# Nanobody interface swaps against an anti-sigma factor antagonist

The target is an anti-sigma factor antagonist from Streptomycetaceae.

Target sequence: MAPLAVEVRRTPSNAAVCTLSGDLDIETLEPAREALDHLLAQRPPALVVDLGRVDFCDSSGLNLLLQTRMAAAEADLPFHLAALSGPVRHLLELTGAKAVFTIHDTVDAALPADR

Starting nanobody, numbered sequentially along the chain: EVQLLESGGGLVQAGDSLRLSCAASGRTSSRYNYGWFRQAPGKEREFVAAIRPSGTIKYYADSVKGRFTISRDNAKNTVYLQMNSLKPEDTAIYYCAATVDPKNLDLFGAESYDYWGQGTQVTVSS

The predicted pose of the binder on its target:
């Protein structure tokens, strides 16, 4: 199984971008959970999850995204998904979960235009 | 207590690559988070990159994302910063830093780090 790599950055407007690479599933998701929990605690003006390099996502990976959305909503924090890979897009469509997320084609589209 | 020593700095031209190393000695542990910071003349120290103990979670300043890569070798107690596509704006003294418990769970802030190296100069000419 491919390990999950997580990269985090803050943009000039201080939005947080979390990029996930590899498999997002029951056995690999814990680094993503840790990073997302820490970012939520920092309360950035926005949190964007870049999913363009996610090769596989199961129901546990989807549940992590749903839980993160709920926590962001509780904190009044804008939460966006960006650059869905084919596997992630398919899972969201299959489960009907696409409608509950704010989704952008690219990370840049999810961020304020002046930076 | 841990001691940090940076190396690998130098004078290069824009577009070149350079690899910095940070050797940790003393009471080392695989549980340290490591960070790289830099300070250009007349500017405040700024965050460059950080890496958590496992190496699976990495942090980058927006200005270096895609050009710089942080990595670690726990067997050698060494942290690396691979710097590609260098620009004159990257000219600075680069500092390695370490902490076990980052303040407020925040690796971007210099105040989270307990231990600091002396720095290594990187100069990028056009």

Every structure and effect described here is predicted, and none rests on a binding measurement.

## The CDR2 strand and the other binding loops

The first mutant is Thr56Gly + Lys58Arg, made in CDR2 of the starting design, which serves as the baseline. Binder Thr56 hydrogen-bonds backbone to backbone with target Val6, and binder Lys58 does so with target Val6 and Val8. The prediction is essentially unchanged, so the baseline stays. Gly56 and Arg58 keep the same bonds, probably because this strand pairing runs through the main chain and can accept different side chains.

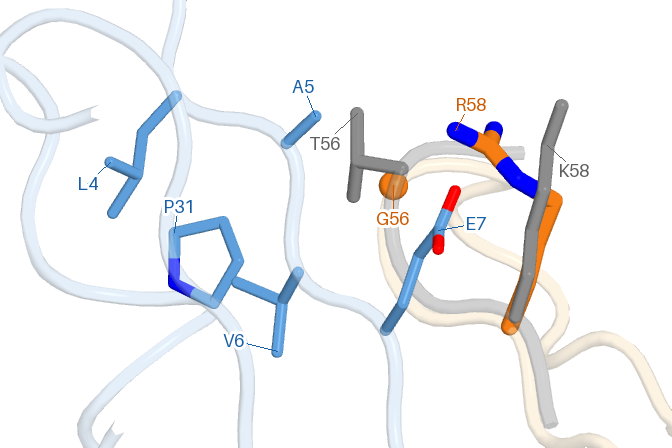
Thr56Gly + Lys58Arg near target Leu4, Ala5, Val6, Glu7 and Pro31, with old side chains in gray, new in orange and target residues in blue. Here and below, any dashes link polar atoms that lie close in one sampled model; the text goes by what most predictions agree on, which may be fewer bonds.

Ser29Val changes a CDR1 residue that has no lasting contact with the target. It ranks level with the baseline and is not kept. Valine does not engage the target either, which likely explains the lack of effect.

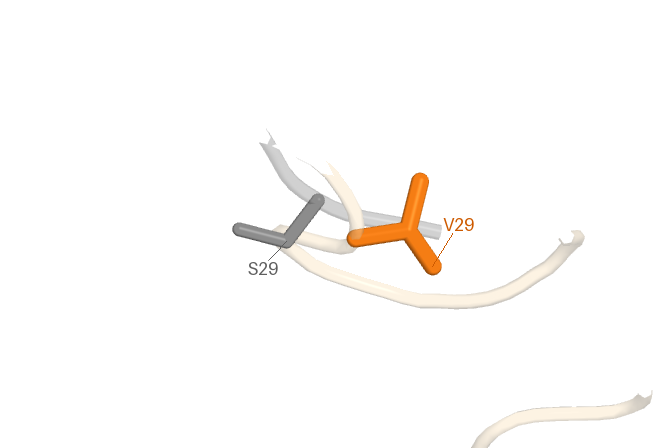
Ser29Val, with no target residue near enough to be drawn.

In Tyr59Phe + Leu105Ile, the original CDR2 tyrosine rests on target Val8, while the CDR3 leucine lies against target His38 and makes a backbone hydrogen bond to target Gln42. The predicted effect is neutral, and neither swap is retained. Phe59 still covers Val8, suggesting that the hydroxyl is dispensable. Ile105 only grazes His38 and lacks the bond to Gln42, at no evident net cost.

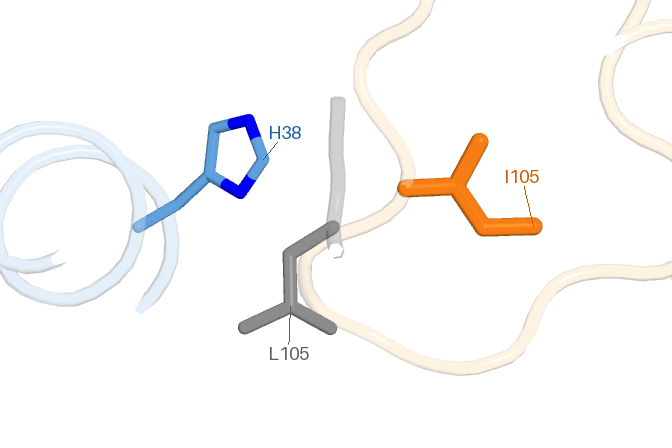
Leu105Ile beside target His38.

## Side chains facing the target's helix and strand

Arg52Tyr + Phe108Ile alters CDR2 and CDR3 together. Binder Arg52 leans on Glu34 of the target helix and forms a salt bridge with it, and binder Phe108 lies across Val8, Arg9 and Arg10 of the target strand. The mutant scores far below the baseline and is dropped. It cannot be placed reliably on the target, so its contacts are unknown. Losing the charge pair, losing the broad aromatic face or adding a ring at 52 could each contribute.

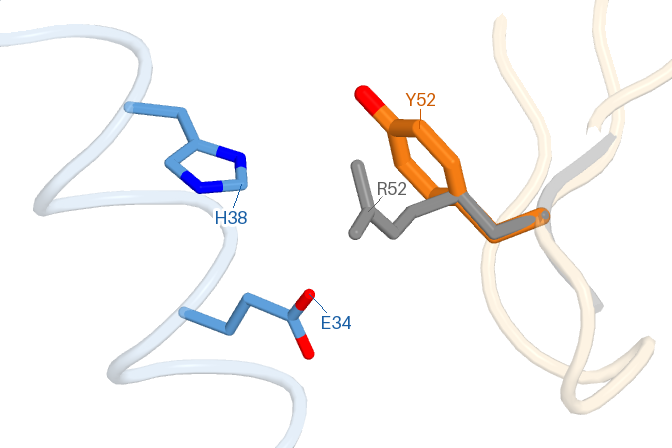
Arg52Tyr overlaid on the baseline pose, with target Glu34 and His38.

Leu105Trp + Phe108Leu enlarges the CDR3 residue at target His38 and Gln42 and shrinks the one over target Val8 to Arg10. The predicted effect is strongly negative, and the baseline stands. No dependable binding geometry emerges. This mutant and the previous one both remove the ring at 108, which hints that an aliphatic side chain is a poor substitute, although the bulky tryptophan could also be responsible.

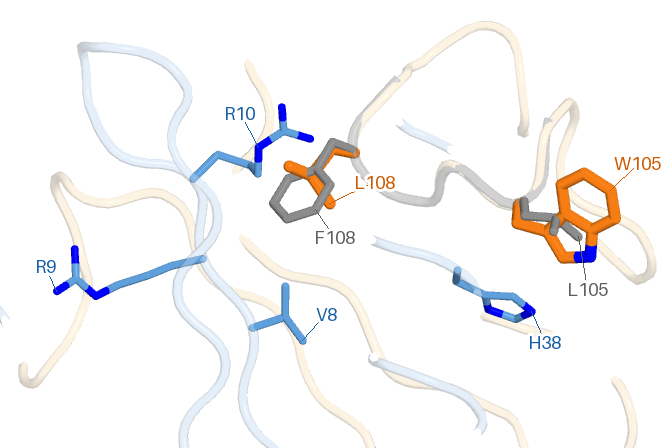
Leu105Trp + Phe108Leu overlaid on the baseline pose, with target Val8, Arg9, Arg10 and His38.

Ile57Val + Asp106Gly trims binder Ile57, which nestles among target Val6, Pro31, Glu34 and Ala35, and binder Asp106, which only brushes target Gln42. The pair comes out far behind in the prediction and is discarded. Its position on the target is uncertain. Valine removes just one carbon, whereas glycine removes a charged side chain and loosens the CDR3 backbone. That makes Asp106Gly the likelier cause, though this mutant cannot separate them.

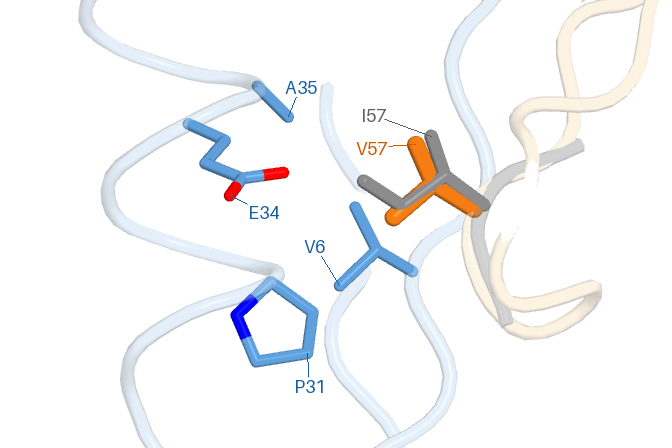
Ile57Val among target Val6, Pro31, Glu34 and Ala35.

## Around target Val8 and the CDR3 rim

Lys58Tyr + Tyr59Asn changes the binder residue paired with the backbone of target Val6 and Val8, along with the neighbouring ring that sits on Val8. It ranks worse than the baseline and is not adopted. The model settles on no clear arrangement. Asparagine is small and polar, so it plausibly covers the nonpolar valine poorly, and a tyrosine one position earlier would point to the opposite face of the strand.

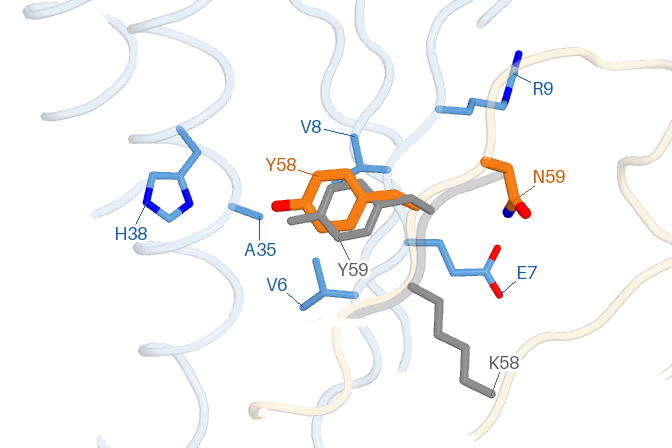
Lys58Tyr + Tyr59Asn with target Val6 to Arg9, Ala35 and His38.

Lys58Glu + Tyr59Asp puts acids at the same binder positions, alongside target Val6 and Val8. Predicted affinity is much lower, and the swaps are left behind. There is no trustworthy complex to inspect. Aspartate would bring a charge to the hydrophobic contact with Val8, and glutamate might be repelled by target Glu7.

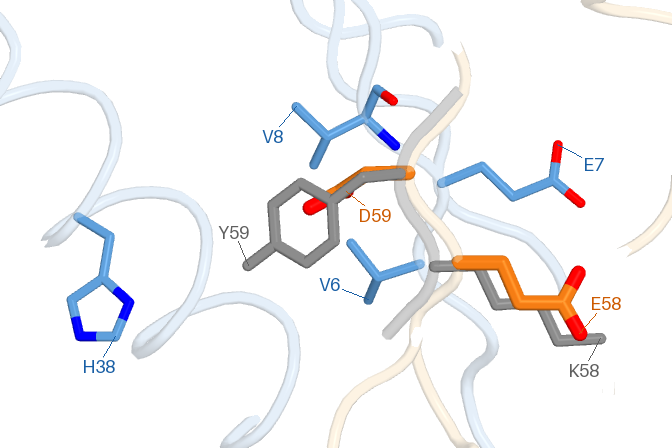
Lys58Glu + Tyr59Asp overlaid on the baseline pose, with target Val6, Glu7, Val8 and His38.

Tyr59Thr + Phe108Tyr changes the binder rings that meet at target Val8, of which Phe108 also reaches target Arg9 and Arg10. This mutant ranks far worse and is set aside. Its binding mode is unresolved. Threonine may be too short to replace a ring, or the added hydroxyl at 108 may be costly to bury without a partner.

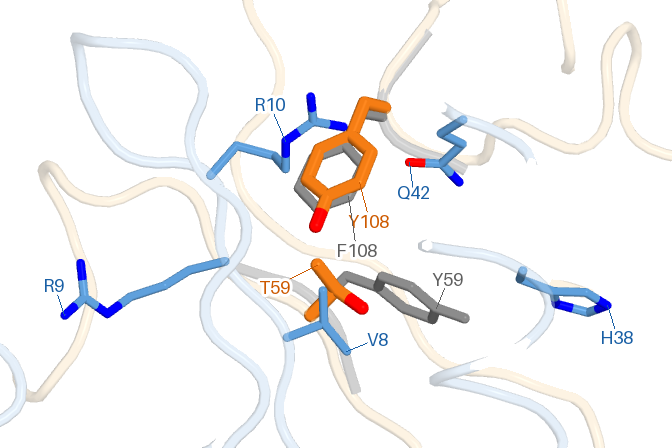
Tyr59Thr + Phe108Tyr overlaid on the baseline pose, with target Val8 to Arg10, His38 and Gln42.

Asp106Leu is a single swap at the CDR3 residue that makes glancing contact with target Gln42. The predicted effect is large and negative, so aspartate stays. The mutant has no reliable placement, and so faint an original contact does not explain the loss. Since the mutant carrying Asp106Gly also falls far behind, aspartate may help to hold CDR3 in shape.

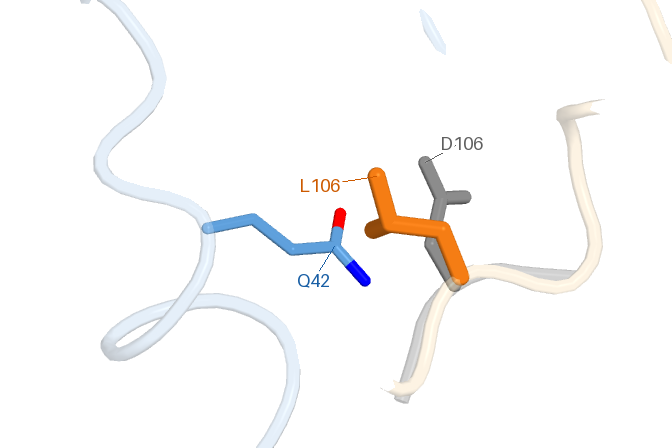
Asp106Leu overlaid on the baseline pose, next to target Gln42.

Tyr59Phe, now alone, takes the hydroxyl off the binder ring that rests on target Val8. It scores about even with the baseline and is not carried forward. Phe59 touches target His38 as well as Val8, and binder Leu105 gains a backbone hydrogen bond to His38. These additions bring no clear benefit, and the ring appears to be the useful part of the tyrosine.

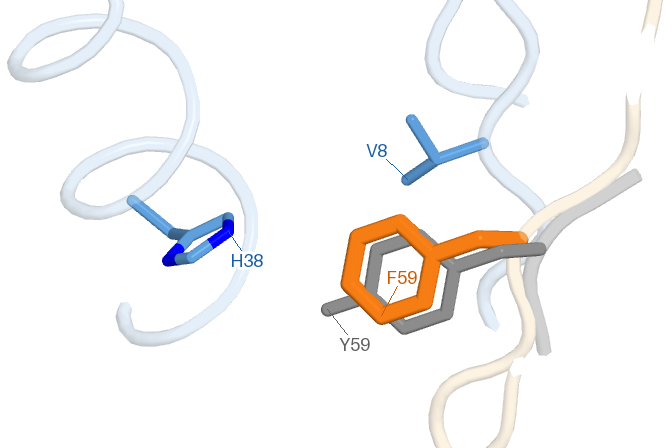
Tyr59Phe with target Val8 and His38.

Lys58Leu places a branched, nonpolar side chain on the binder residue whose backbone bonds to target Val6 and Val8. Predicted affinity hardly moves, and the baseline is unchanged. Leu58 preserves the pairing and adds contact with target Glu7. The positive charge therefore seems unnecessary, even next to that acid.

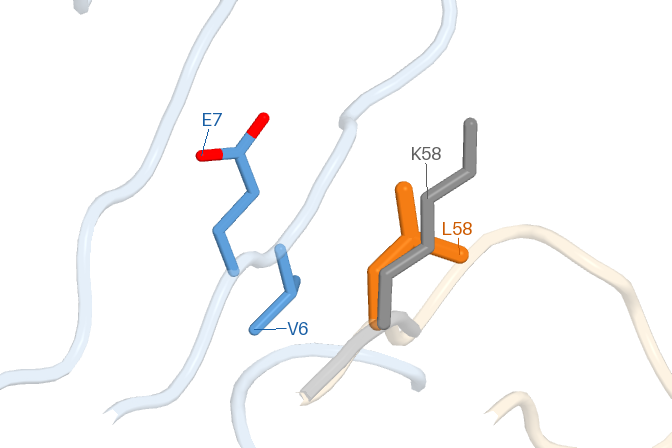
Lys58Leu beside target Val6 and Glu7.

Arg52Thr + Tyr59Asn puts small polar residues in place of the arginine bridged to target Glu34 and the tyrosine on target Val8. In the prediction it comes out far behind, and it is dropped. No well-defined complex results. Both mutants containing Tyr59Asn lose ground, consistent with a need for the ring, but the share due to Arg52Thr is unknown.

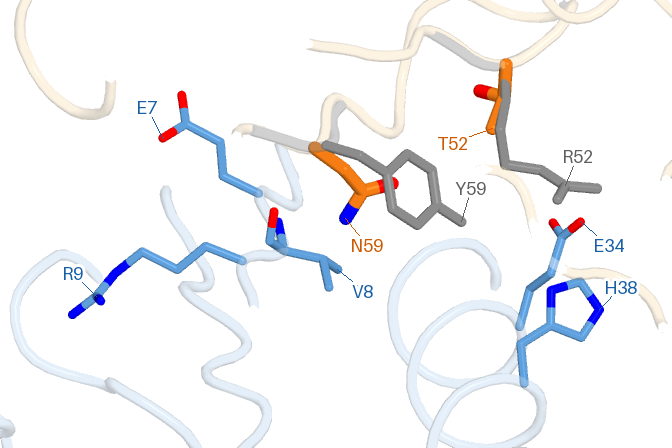
Arg52Thr + Tyr59Asn overlaid on the baseline pose, with target Glu7 to Arg9, Glu34 and His38.

Lys58Met gives an unbranched, uncharged side chain to the binder position paired with target Val6 and Val8. The mutant scores above the baseline and replaces it, so Met58 is carried forward. The backbone bonds are the same, and no new contact accounts for the gain. Methionine's flexible shape may suit the surface of the paired strands. Removing the charge is unlikely to be the whole reason, because leucine does that without benefit.

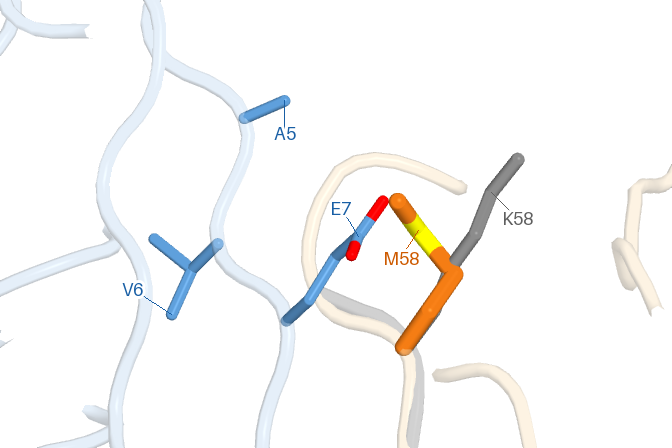
Lys58Met alongside target Ala5, Val6 and Glu7.

## The contacts flanking the paired strands

Phe108Trp enlarges the CDR3 ring that spans target Val8, Arg9 and Arg10. It ties, roughly, with the Met58 baseline, and phenylalanine is retained. Trp108 lies over the same target residues, which suggests that the site has room for a larger flat ring but gains little from it.

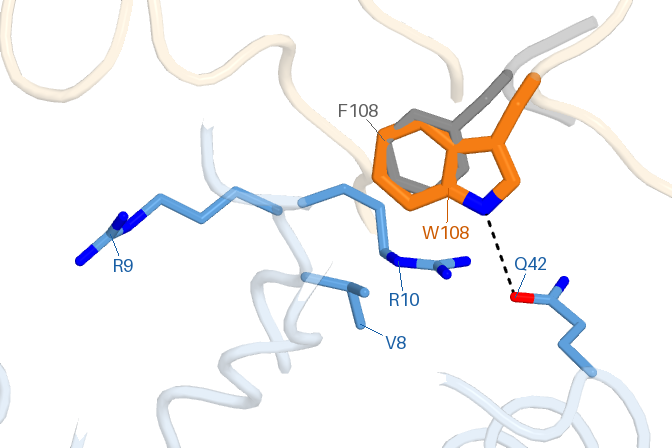
Phe108Trp with target Val8, Arg9, Arg10 and Gln42.

Arg52Asn + Ile57Val shortens two CDR2 side chains. In this baseline, Arg52 lies against target Glu34, forms a salt bridge with it and hydrogen-bonds to target His38, while Ile57 contacts target Val6, Pro31, Glu34 and Ala35. The predicted effect is positive, and both swaps join Met58 in the baseline.

Asn52 hydrogen-bonds to Glu34, Val57 keeps only Val6 and Pro31, and binder Asp106 now sits against target Gln42. The smaller residues may let the nanobody settle differently along the helix, though neither can be credited alone. The salt bridge is evidently not essential here, and the acceptance of Val57 points further toward Asp106Gly as the trouble in the earlier pair.

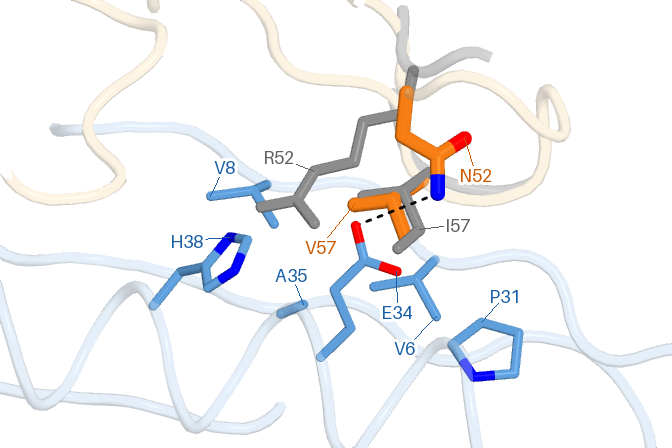
Arg52Asn + Ile57Val with target Val6, Val8, Pro31, Glu34, Ala35 and His38.

Tyr59Leu + Leu105Asn replaces the binder ring on target Val8 and the leucine that contacts target His38 and makes a backbone bond to target Gln42. The mutant ranks far worse than the baseline and is not kept. Leu59 still reaches Val8 and Asn105 still meets His38, but the bond to Gln42 disappears. Binder Asn52 also loses its bond to target Glu34, and binder Asp106 its contact with Gln42. The fit along the helix seems to loosen, whether from the missing ring, the polar residue at 105 or both.

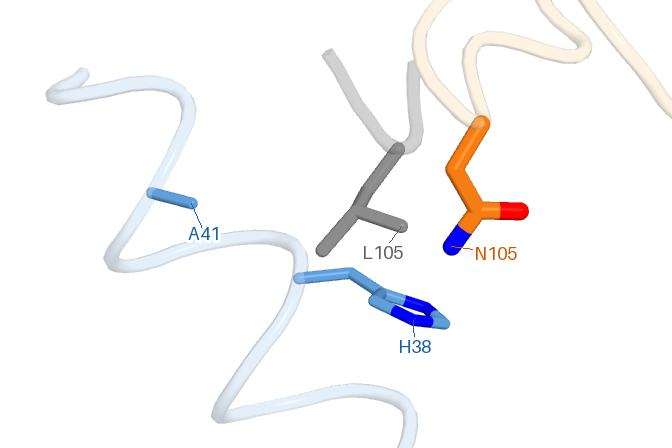
Leu105Asn near target His38 and Ala41.

Thr56Leu + Leu105Phe introduces larger hydrophobic residues in CDR2 and CDR3. In the baseline, Thr56 pairs with the backbone of target Val6 and touches target Pro31, and Leu105 engages target His38 and Gln42. Predicted affinity is higher, and both swaps are adopted. Leu56 keeps the threonine's contacts and also reaches target Pro3, while Phe105 preserves the His38 contact and the backbone bond to Gln42. Leucine may bury more nonpolar proline surface, and a phenyl ring may fit well against histidine, but their contributions are not separated.

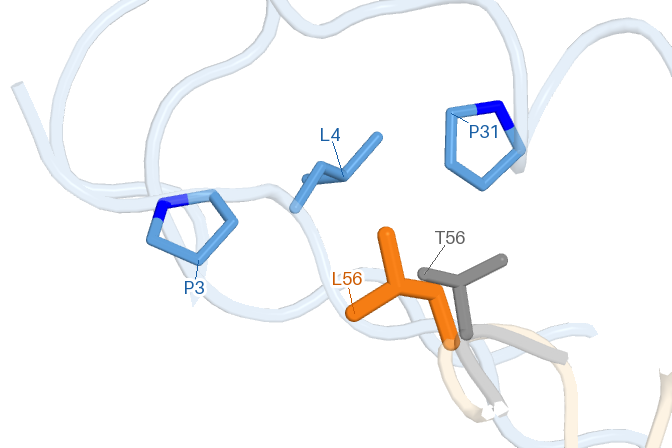
Thr56Leu with target Pro3, Leu4 and Pro31.

## The whole interface

The best design carries Arg52Asn + Thr56Leu + Ile57Val + Lys58Met + Leu105Phe. It comes out far ahead of the starting nanobody in the prediction, and its interface is modelled with confidence.

Final sequence: EVQLLESGGGLVQAGDSLRLSCAASGRTSSRYNYGWFRQAPGKEREFVAAINPSGLVMYYADSVKGRFTISRDNAKNTVYLQMNSLKPEDTAIYYCAATVDPKNFDLFGAESYDYWGQGTQVTVSS

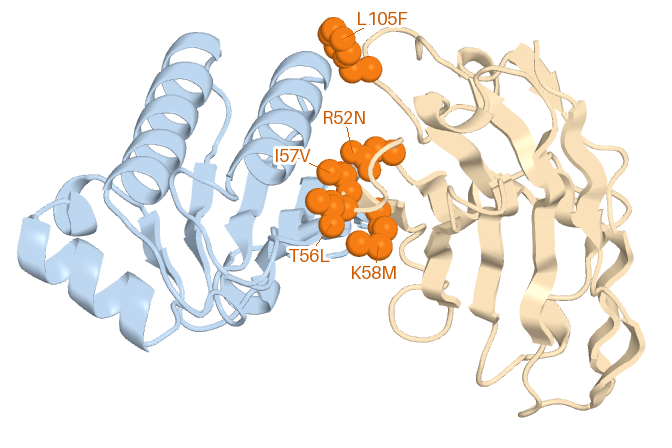
The final complex, with the target in pale blue, the binder in pale orange and side chains that differ from the start as orange spheres.

The predictions favor a binder that pairs with the target strand, using the backbone of positions 56, 58 and 60 to bond with target Val6 and Val8. Methionine does best among the residues tried at 58. The binder's framework extends this surface: Tyr60 rests on target Glu7, Asp62 forms a salt bridge with target Arg9, and Lys65 forms one with Glu7. These framework residues are never swapped, so their preferences are untested.

Around target Val8, the predictions favor aromatic rings on the binder, with tyrosine or phenylalanine at 59 and phenylalanine or tryptophan at 108. Toward the helix, they favor Asn52, a hydrogen-bond partner for target Glu34, together with a compact Val57. They also favor the hydrophobic combination of Leu56 against target Pro3 and Pro31 and Phe105 against target His38.

The clearest change to avoid is replacing binder Asp106, where leucine alone causes a large predicted loss despite the aspartate's modest contact. Non-aromatic residues at 59, and isoleucine, leucine or tyrosine at 108, also look unfavorable, though that evidence comes entirely from paired swaps.